# Fitting an antibody to a charged, helical surface

How can an antibody grip a surface where acidic side chains lie close to exposed leucines? Covering a charge means replacing the water that solvates it, while covering a leucine calls for a close nonpolar fit. This is the problem posed by a largely helical site on a DUF2508 family protein from Lacticaseibacillus saniviri. However plausible they seem, all structures and binding effects here are computed, not measured.

Target sequence: MFGRTKHQLKTQADQQLLEDIEEARLQIRLKRDLMTQMTDTDEQLKMSLLIQQGIFNFLYHQARVRQVSPKQVAAITAQRMNRDY

Starting antibody Fv: VH: DVQLQESGPSLVKPSQTLSLTCSVTGDSSDFFRVSWIRKFPGNRLEYMGYVSSYGITNYNPSLKSRISITRDTSKNQYYLDLNSVTTEDTATYYCANNRLYYWGQGTLVTVSA VL: DIVLTQSPATLSVTPGNSVSLSCRASQSVEFFLHWYQQKSHESPRLLIKAMLILESGIPSRFSGSGSGTDFTLSINSVETEDFGMYFCQQDEQYPLTFGGGTKLEIK

In silico complex, binder last:
Amino acid sequence: MFGRTKHQLKTQADQQLLEDIEEARLQIRLKRDLMTQMTDTDEQLKMSLLIQQGIFNFLYHQARVRQVSPKQVAAITAQRMNRDY
Amino acid sequence: DVQLQESGPSLVKPSQTLSLTCSVTGDSSDFFRVSWIRKFPGNRLEYMGYVSSYGITNYNPSLKSRISITRDTSKNQYYLDLNSVTTEDTATYYCANNRLYYWGQGTLVTVSA
Amino acid sequence: DIVLTQSPATLSVTPGNSVSLSCRASQSVEFFLHWYQQKSHESPRLLIKAMLILESGIPSRFSGSGSGTDFTLSINSVETEDFGMYFCQQDEQYPLTFGGGTKLEIK
């Protein structure tokens, strides 16, 4: 059985970070869409959206600080700017 | 628009590996997951797993000893391998995008001697 | 795994009448409950995402409601093209799971 190198472990961690950023972005999109469909303010959904936005911002910041795939981070940034966000 | 299409053999013998291809065409975002789902006779749907454009996989624990989902980014193709099949693996196999909003047409795979 | 229980297993209805289909989750899926229609020899078609968001191109006679663990798909004034199988699906946690389905058939 072979152990993984430090480079392989960092690469996998970076890929997982990018995956988590995309999942957070998709959840933000879904929760915003759900809020536009509701007639009354749902405070739990509103709080859930704010928390998810905080998670996204934290993960995005981590990707920038760790210099994780600058091309992919730039693409995510472009997608954020193209949405009413 | 994203379009997905399954391809592969319609008949596989027991103990062999079932191998299917999902071809993805049309406009796609930078991030993309391809999931595999199967429908058994009797209309039961089972989520099998996914692979993402970042190479992350997530497999249904019920299948994780037998399943492999891989991708070829240059061809925009995604592959399902299911090892050691039995007649109980007879199903219609679908690939689908993120969160299962778009599905392929499905391909029936029969496992029979 | 989150178990989704759909009821009834079969619903016989005369076109023009309204129906409600039930989906109950074994634990909360918050809003992450989706509804699909599948007709014979076709792939599943998304009807409603996130409990109540009607997918583009789906007739307004379809609607969704519920919360947490109890969800309902309603079809107001069933039309002949509505007959087929209906599945609920959750994506709150992996593995994603589906209900056993409700068959909507002509009475």

Numbering is sequential along each chain. Initially, the heavy chain faces the target's Gln15 to Glu23, and the light chain faces its Leu30 to Leu45. Each variant is made from, and compared with, the best design so far: the working design.

## Variant 1

Changing heavy-chain tyrosine 54 to serine sharply diminishes predicted affinity. In CDR-H2, Tyr54 lies against the target's Gln15, Leu18, Glu19 and Glu22, hydrogen bonding to Glu22 and, through the backbone, to Gln15. The variant has no reliable placement on the target. Serine keeps a hydroxyl but presumably lacks the ring's reach and surface. Tyrosine stays.

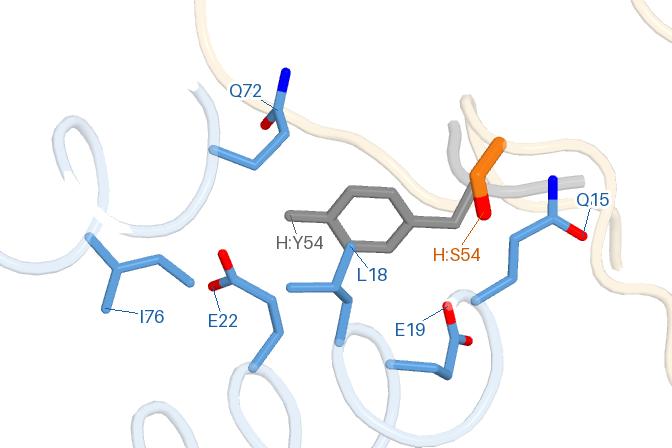
Heavy-chain tyrosine 54 (gray) to serine (orange), overlaid on the earlier pose, with target residues including Leu18, Glu19 and Glu22 in blue. In every panel, a dashed line is a polar contact in that particular model; some don't hold up in repeat predictions, and the text doesn't count them.

## Variant 2

When heavy-chain arginine 33 to glycine and light-chain alanine 50 to arginine are introduced, predicted binding is greatly weakened. Arg33 in CDR-H1 forms salt bridges with the target's Glu19 and Glu23, while Ala50 in CDR-L2 rests on the target's Leu30. No dependable complex emerges. Removing a charge partner or crowding the leucine could each be responsible, and both mutations are dropped.

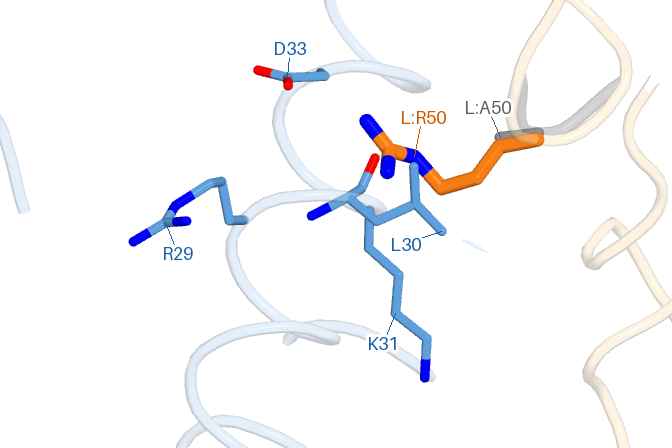
Light-chain alanine 50 to arginine, overlaid on the earlier pose near the target's Arg29, Leu30 and Asp33.

## Variant 3

If light-chain leucine 52 becomes lysine, the antibody is expected to bind better. Both side chains touch the target's Leu34 and Gln37 from CDR-L2, so the contacts do not explain the gain. Lysine may suit this mixed surface by offering a hydrocarbon stem with a water-friendly tip. Lys52 enters the working design.

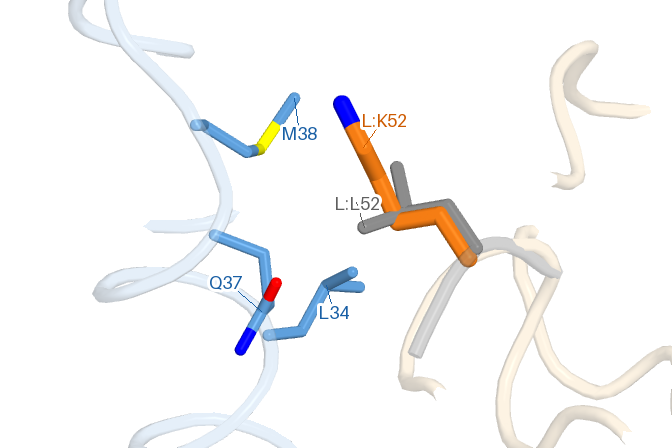
Light-chain leucine 52 to lysine beside the target's Leu34, Gln37 and Met38.

## Variant 4

Once heavy-chain tyrosine 54 becomes histidine and light-chain phenylalanine 31 becomes leucine, the modelled antibody binds more loosely. His54 keeps the target's Gln15, Leu18 and Glu19 but loses Glu22. In CDR-L1, Leu31 keeps the target's Leu34 but trades Leu45 for Leu30 and Lys31. Either smaller side chain may fall short of a useful partner, and neither is kept.

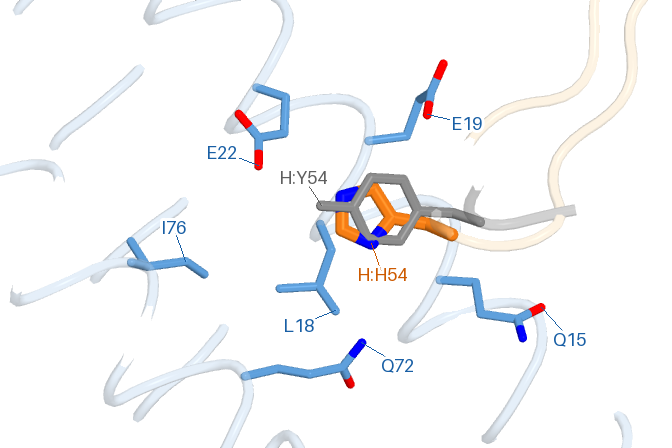
Heavy-chain tyrosine 54 to histidine near the target's Gln15, Leu18, Glu19 and Glu22.

## Variant 5

Heavy-chain tyrosine 54 to serine, now alongside light-chain Lys52, again leaves predicted affinity far lower. The ring's contacts with the target's Gln15, Leu18, Glu19 and Glu22 give way to an uncertain pose. The improved light chain apparently cannot compensate, so tyrosine remains.

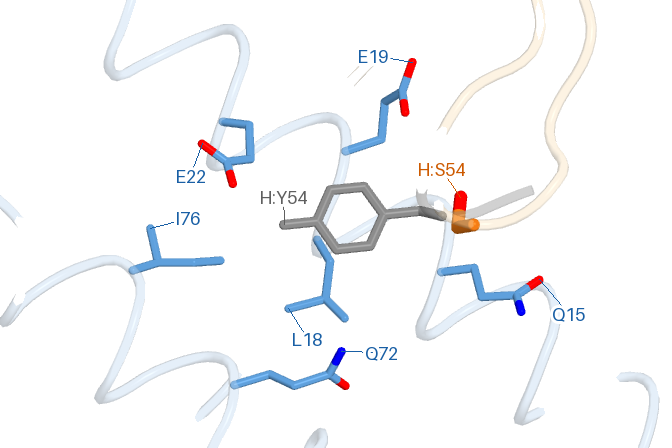
Heavy-chain tyrosine 54 to serine, overlaid on the earlier pose by the target's Leu18, Glu19 and Glu22.

## Variant 6

When heavy-chain arginine 33 to aspartate is introduced, computed binding weakens drastically. A positive group bridging the target's Glu19 and Glu23 becomes a shorter, negative one, and no credible pose is found. Lost attraction and new repulsion probably both contribute. This single mutation shows that the position matters in its own right, and arginine stays.

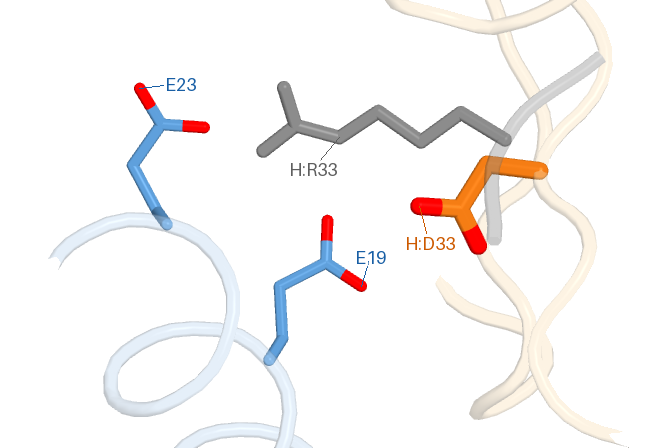
Heavy-chain arginine 33 to aspartate, overlaid on the earlier pose facing the target's Glu19 and Glu23.

## Variant 7

If heavy-chain phenylalanine 32 becomes isoleucine, the antibody is predicted to bind about equally well. Phe32 in CDR-H1 covers the target's Glu19, Glu22 and Leu26, whereas Ile32 makes no lasting contact. Neighbouring heavy-chain Phe31 takes over at both glutamates, which may offset the loss. With nothing gained, the working design is unchanged.

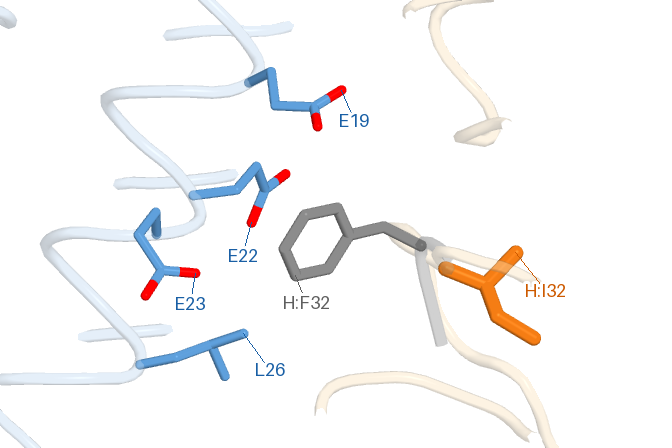
Heavy-chain phenylalanine 32 to isoleucine near the target's Glu19, Glu22 and Leu26.

## Variant 8

With light-chain lysine 49 changed to phenylalanine, the modelled antibody binds much as before. This framework lysine only grazes the target's Leu30, while the ring settles against Leu30 and Tyr85. Heavy-chain Arg99 gains a hydrogen bond to that tyrosine's backbone, and light-chain Lys52 leaves the target's Gln37. New contacts need not bring a net benefit, and the mutation is set aside.

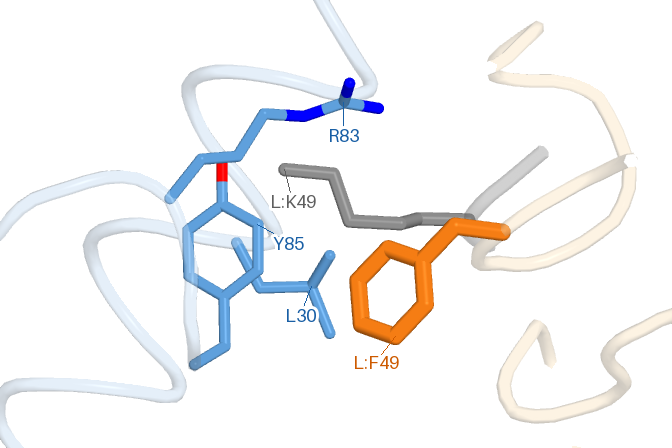
Light-chain lysine 49 to phenylalanine near the target's Leu30, Arg83 and Tyr85.

## Variant 9

Heavy-chain serine 52 to arginine, together with heavy-chain isoleucine 56 to threonine, greatly reduces predicted affinity. In CDR-H2, Ser52 hydrogen bonds to the target's Glu19, and Ile56 lies along its Gln15, Gln16 and Glu19. The variant cannot be placed convincingly. Arginine may be too bulky despite its complementary charge, or threonine may offer too little nonpolar surface. Both are discarded.

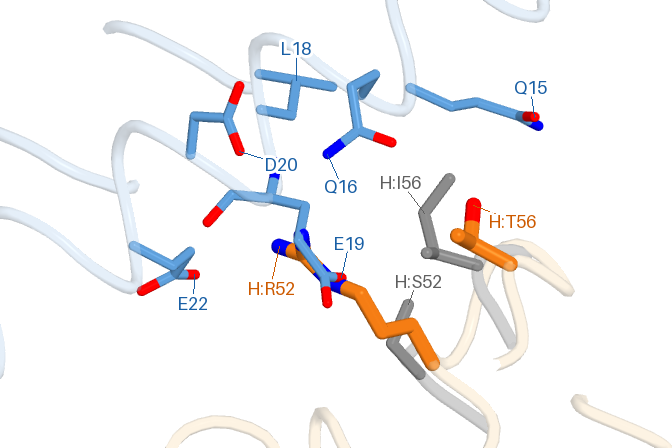
Heavy-chain serine 52 to arginine and isoleucine 56 to threonine, overlaid on the earlier pose by the target's Gln15, Gln16 and Glu19.

## Variant 10

When heavy-chain phenylalanine 32 to methionine and light-chain isoleucine 53 to proline are introduced, predicted binding falls steeply. Phe32 meets the target's Glu19, Glu22 and Leu26, and Ile53 meets its Asp33 and Leu34, but the variant has no trustworthy pose. Since position 32 tolerates isoleucine, distortion of CDR-L2 by proline is a reasonable suspect, though untested alone. Neither mutation is kept.

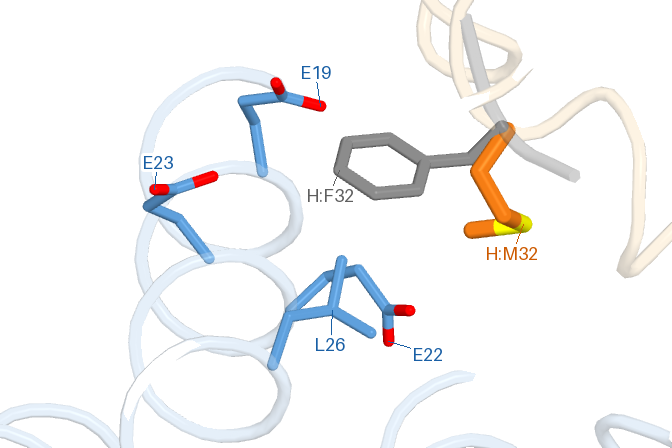
Heavy-chain phenylalanine 32 to methionine near the target's Glu19, Glu22 and Leu26.

## Variant 11

If heavy-chain aspartate 27 becomes serine and light-chain phenylalanine 31 becomes tyrosine, the antibody is expected to bind better. Tyr31 preserves the ring's contacts with the target's Leu34 and Leu45 and adds a hydrogen bond to the Leu45 backbone, although light-chain Lys52 loosens its hold. Position 27, in CDR-H1, makes no persistent contact either way. The new bond is an appealing explanation, but removing a negative charge might also help. Both mutations are carried forward.

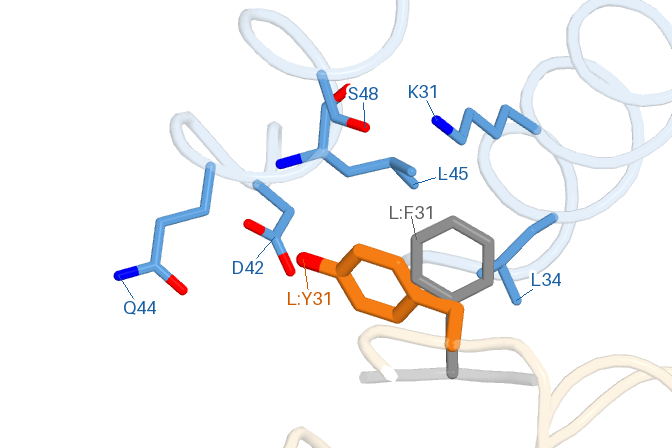
Light-chain phenylalanine 31 to tyrosine among the target's Leu34, Leu45 and Ser48.

## Variant 12

Once heavy-chain serine 29 becomes isoleucine, the modelled antibody binds more loosely. Ser29 in CDR-H1 just brushes the target's Gln79, whereas Ile29 presses against Gln79 and Tyr85. The added contact does not explain the loss; perhaps a branched side chain suits this loop poorly. Serine stays.

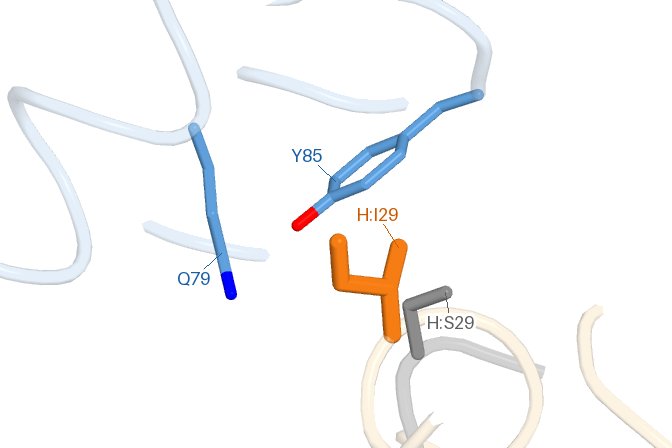
Heavy-chain serine 29 to isoleucine beside the target's Gln79 and Tyr85.

## Variant 13

Changing heavy-chain isoleucine 56 to tyrosine lowers predicted affinity by a wide margin. Tyr56 retains the target's Gln15, Gln16 and Glu19 and even adds a hydrogen bond to Gln16. However, heavy-chain Tyr54 shifts off the target's Glu19 and Glu22 toward Gln15 and Gln72. The larger residue seems to dislodge a valuable neighbour, and isoleucine is retained.

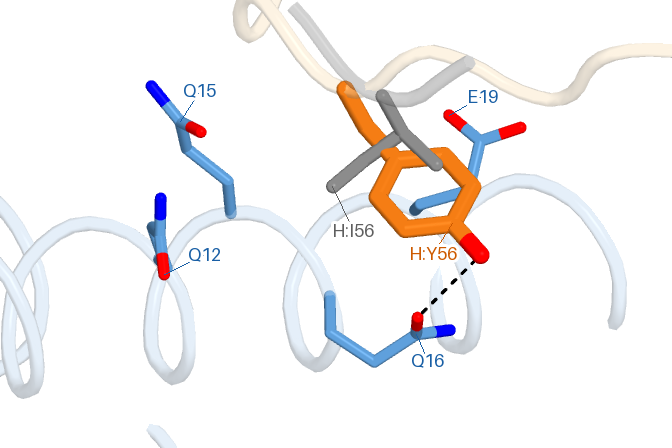
Heavy-chain isoleucine 56 to tyrosine near the target's Gln15, Gln16 and Glu19.

## Variant 14

When heavy-chain arginine 33 to lysine and heavy-chain tyrosine 54 to glycine are introduced, computed binding is much weaker. Lys33 does not sustain the salt bridges to the target's Glu19 and Glu23. Gly54 makes only a backbone hydrogen bond to Glu19, giving up Leu18 and Glu22, and heavy-chain Tyr50 loses its own bond to Glu19. Arginine's broad guanidinium may span the acids better than lysine's amine, but the missing ring confounds that comparison. Both mutations are dropped.

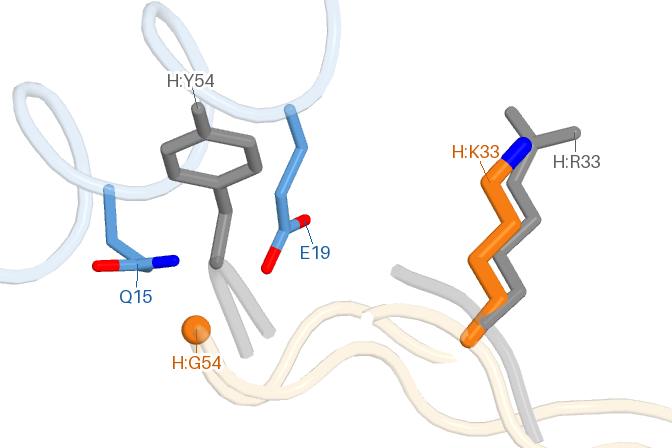
Heavy-chain arginine 33 to lysine and tyrosine 54 to glycine near the target's Gln15 and Glu19, with the earlier antibody overlaid on the new pose.

## Variant 15

If heavy-chain serine 29 becomes threonine and heavy-chain isoleucine 56 becomes leucine, the antibody is predicted to bind worse. Thr29 meets the target's Arg80 instead of skimming Gln79, while Leu56 keeps isoleucine's partners, the target's Gln15, Gln16 and Glu19. These contacts offer no clear cause. Threonine branches near the backbone like the isoleucine tried at position 29, but either mutation could be responsible, and neither is kept.

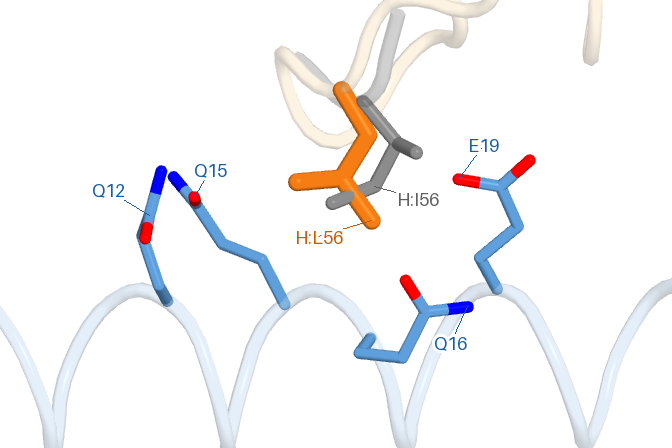
Heavy-chain isoleucine 56 to leucine near the target's Gln15, Gln16 and Glu19.

## Variant 16

With light-chain lysine 52 changed to tyrosine, the modelled antibody binds far more loosely. Lys52 now only skims the target's Leu34, Gln37 and Met38. Tyr52 sits against Leu34, but light-chain Tyr31 loses its hydrogen bond to the target's Leu45 backbone. A rigid ring may disturb the neighbouring loop, and the lost charge could matter too. Lysine stays.

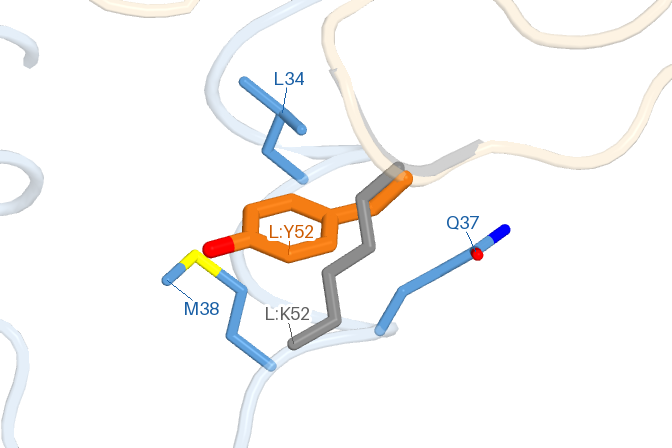
Light-chain lysine 52 to tyrosine beside the target's Leu34, Gln37 and Met38.

## Variant 17

Changing heavy-chain tyrosine 101 to phenylalanine improves predicted affinity. Tyr101 in CDR-H3 hardly reaches the target's Leu30, whereas Phe101 nestles against the target's Tyr85. Heavy-chain Asn98 and Arg99 gain hydrogen bonds to the Tyr85 backbone, and heavy-chain Phe32 adds contact with the target's Glu23. Removing the hydroxyl may let the target's tail settle against the loop. Phe101 joins the working design.

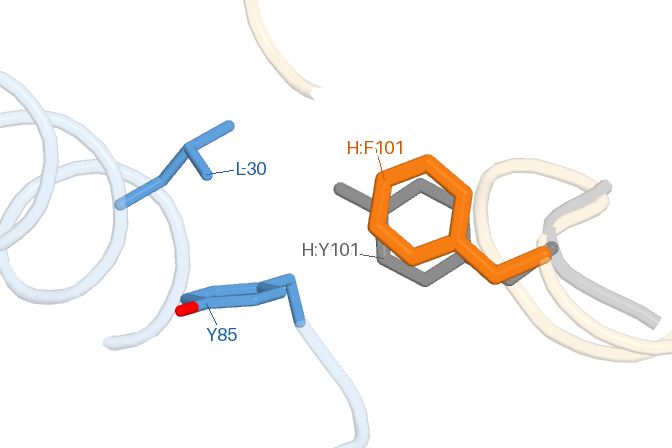
Heavy-chain tyrosine 101 to phenylalanine near the target's Leu30 and Tyr85.

## Variant 18

When heavy-chain arginine 99 to serine and light-chain phenylalanine 32 to alanine are introduced, predicted binding is weakened. Arg99 forms a salt bridge with the target's Glu23 and holds its Tyr85, while Phe32 covers its Gln27, Leu30 and Lys31. Neither short replacement maintains contact. New salt bridges from heavy-chain Asp30 to the target's Arg25 and Arg29 apparently cannot make up the combined loss. Both mutations are left out.

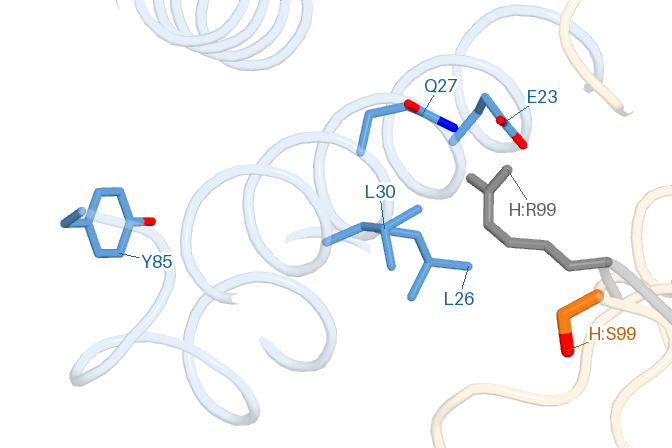
Heavy-chain arginine 99 to serine near the target's Glu23 and Tyr85.

## What this target asks of a binder

The best design is variant 17, carrying heavy-chain aspartate 27 to serine and tyrosine 101 to phenylalanine, with light-chain phenylalanine 31 to tyrosine and leucine 52 to lysine. It is predicted to bind far better than the starting antibody, though confidence in its interface is only moderate.

Final sequence: VH: DVQLQESGPSLVKPSQTLSLTCSVTGSSSDFFRVSWIRKFPGNRLEYMGYVSSYGITNYNPSLKSRISITRDTSKNQYYLDLNSVTTEDTATYYCANNRLFYWGQGTLVTVSA VL: DIVLTQSPATLSVTPGNSVSLSCRASQSVEYFLHWYQQKSHESPRLLIKAMKILESGIPSRFSGSGSGTDFTLSINSVETEDFGMYFCQQDEQYPLTFGGGTKLEIK

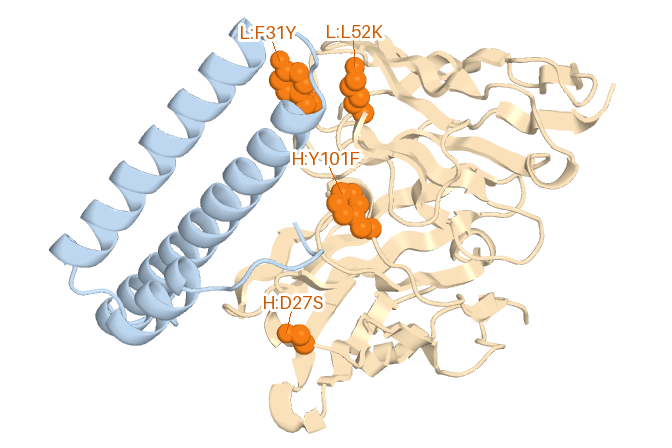
The final complex, with the target pale blue, the antibody pale orange and the side chains that differ from the start as orange spheres.

At the target's Glu19, Glu22 and Glu23, the predictions favor positive charges and hydrogen-bond donors: heavy-chain Arg33 and Arg99 for salt bridges, Tyr50 and Ser52 for hydrogen bonds, and the broad ring of Tyr54, with compact Ile56 beside it. Single mutations directly support the choices at 33, 54 and 56.

Over the target's Leu30, Leu34 and Leu45, they favor nonpolar cover from light-chain Phe32, Ala50 and Ile53, plus Tyr31, whose hydroxyl can reach the backbone, although these positions change only in paired mutations. Light-chain position 52 does best with flexible lysine, and the target's Tyr85 is better served by phenylalanine than tyrosine at heavy-chain position 101.

The predictions argue against an acid at heavy-chain position 33, a small residue at heavy-chain 54, branching at heavy-chain 29, and tyrosine at heavy-chain 56 or light-chain 52. Above all, they discourage gaining a contact at the expense of a well-placed neighbour.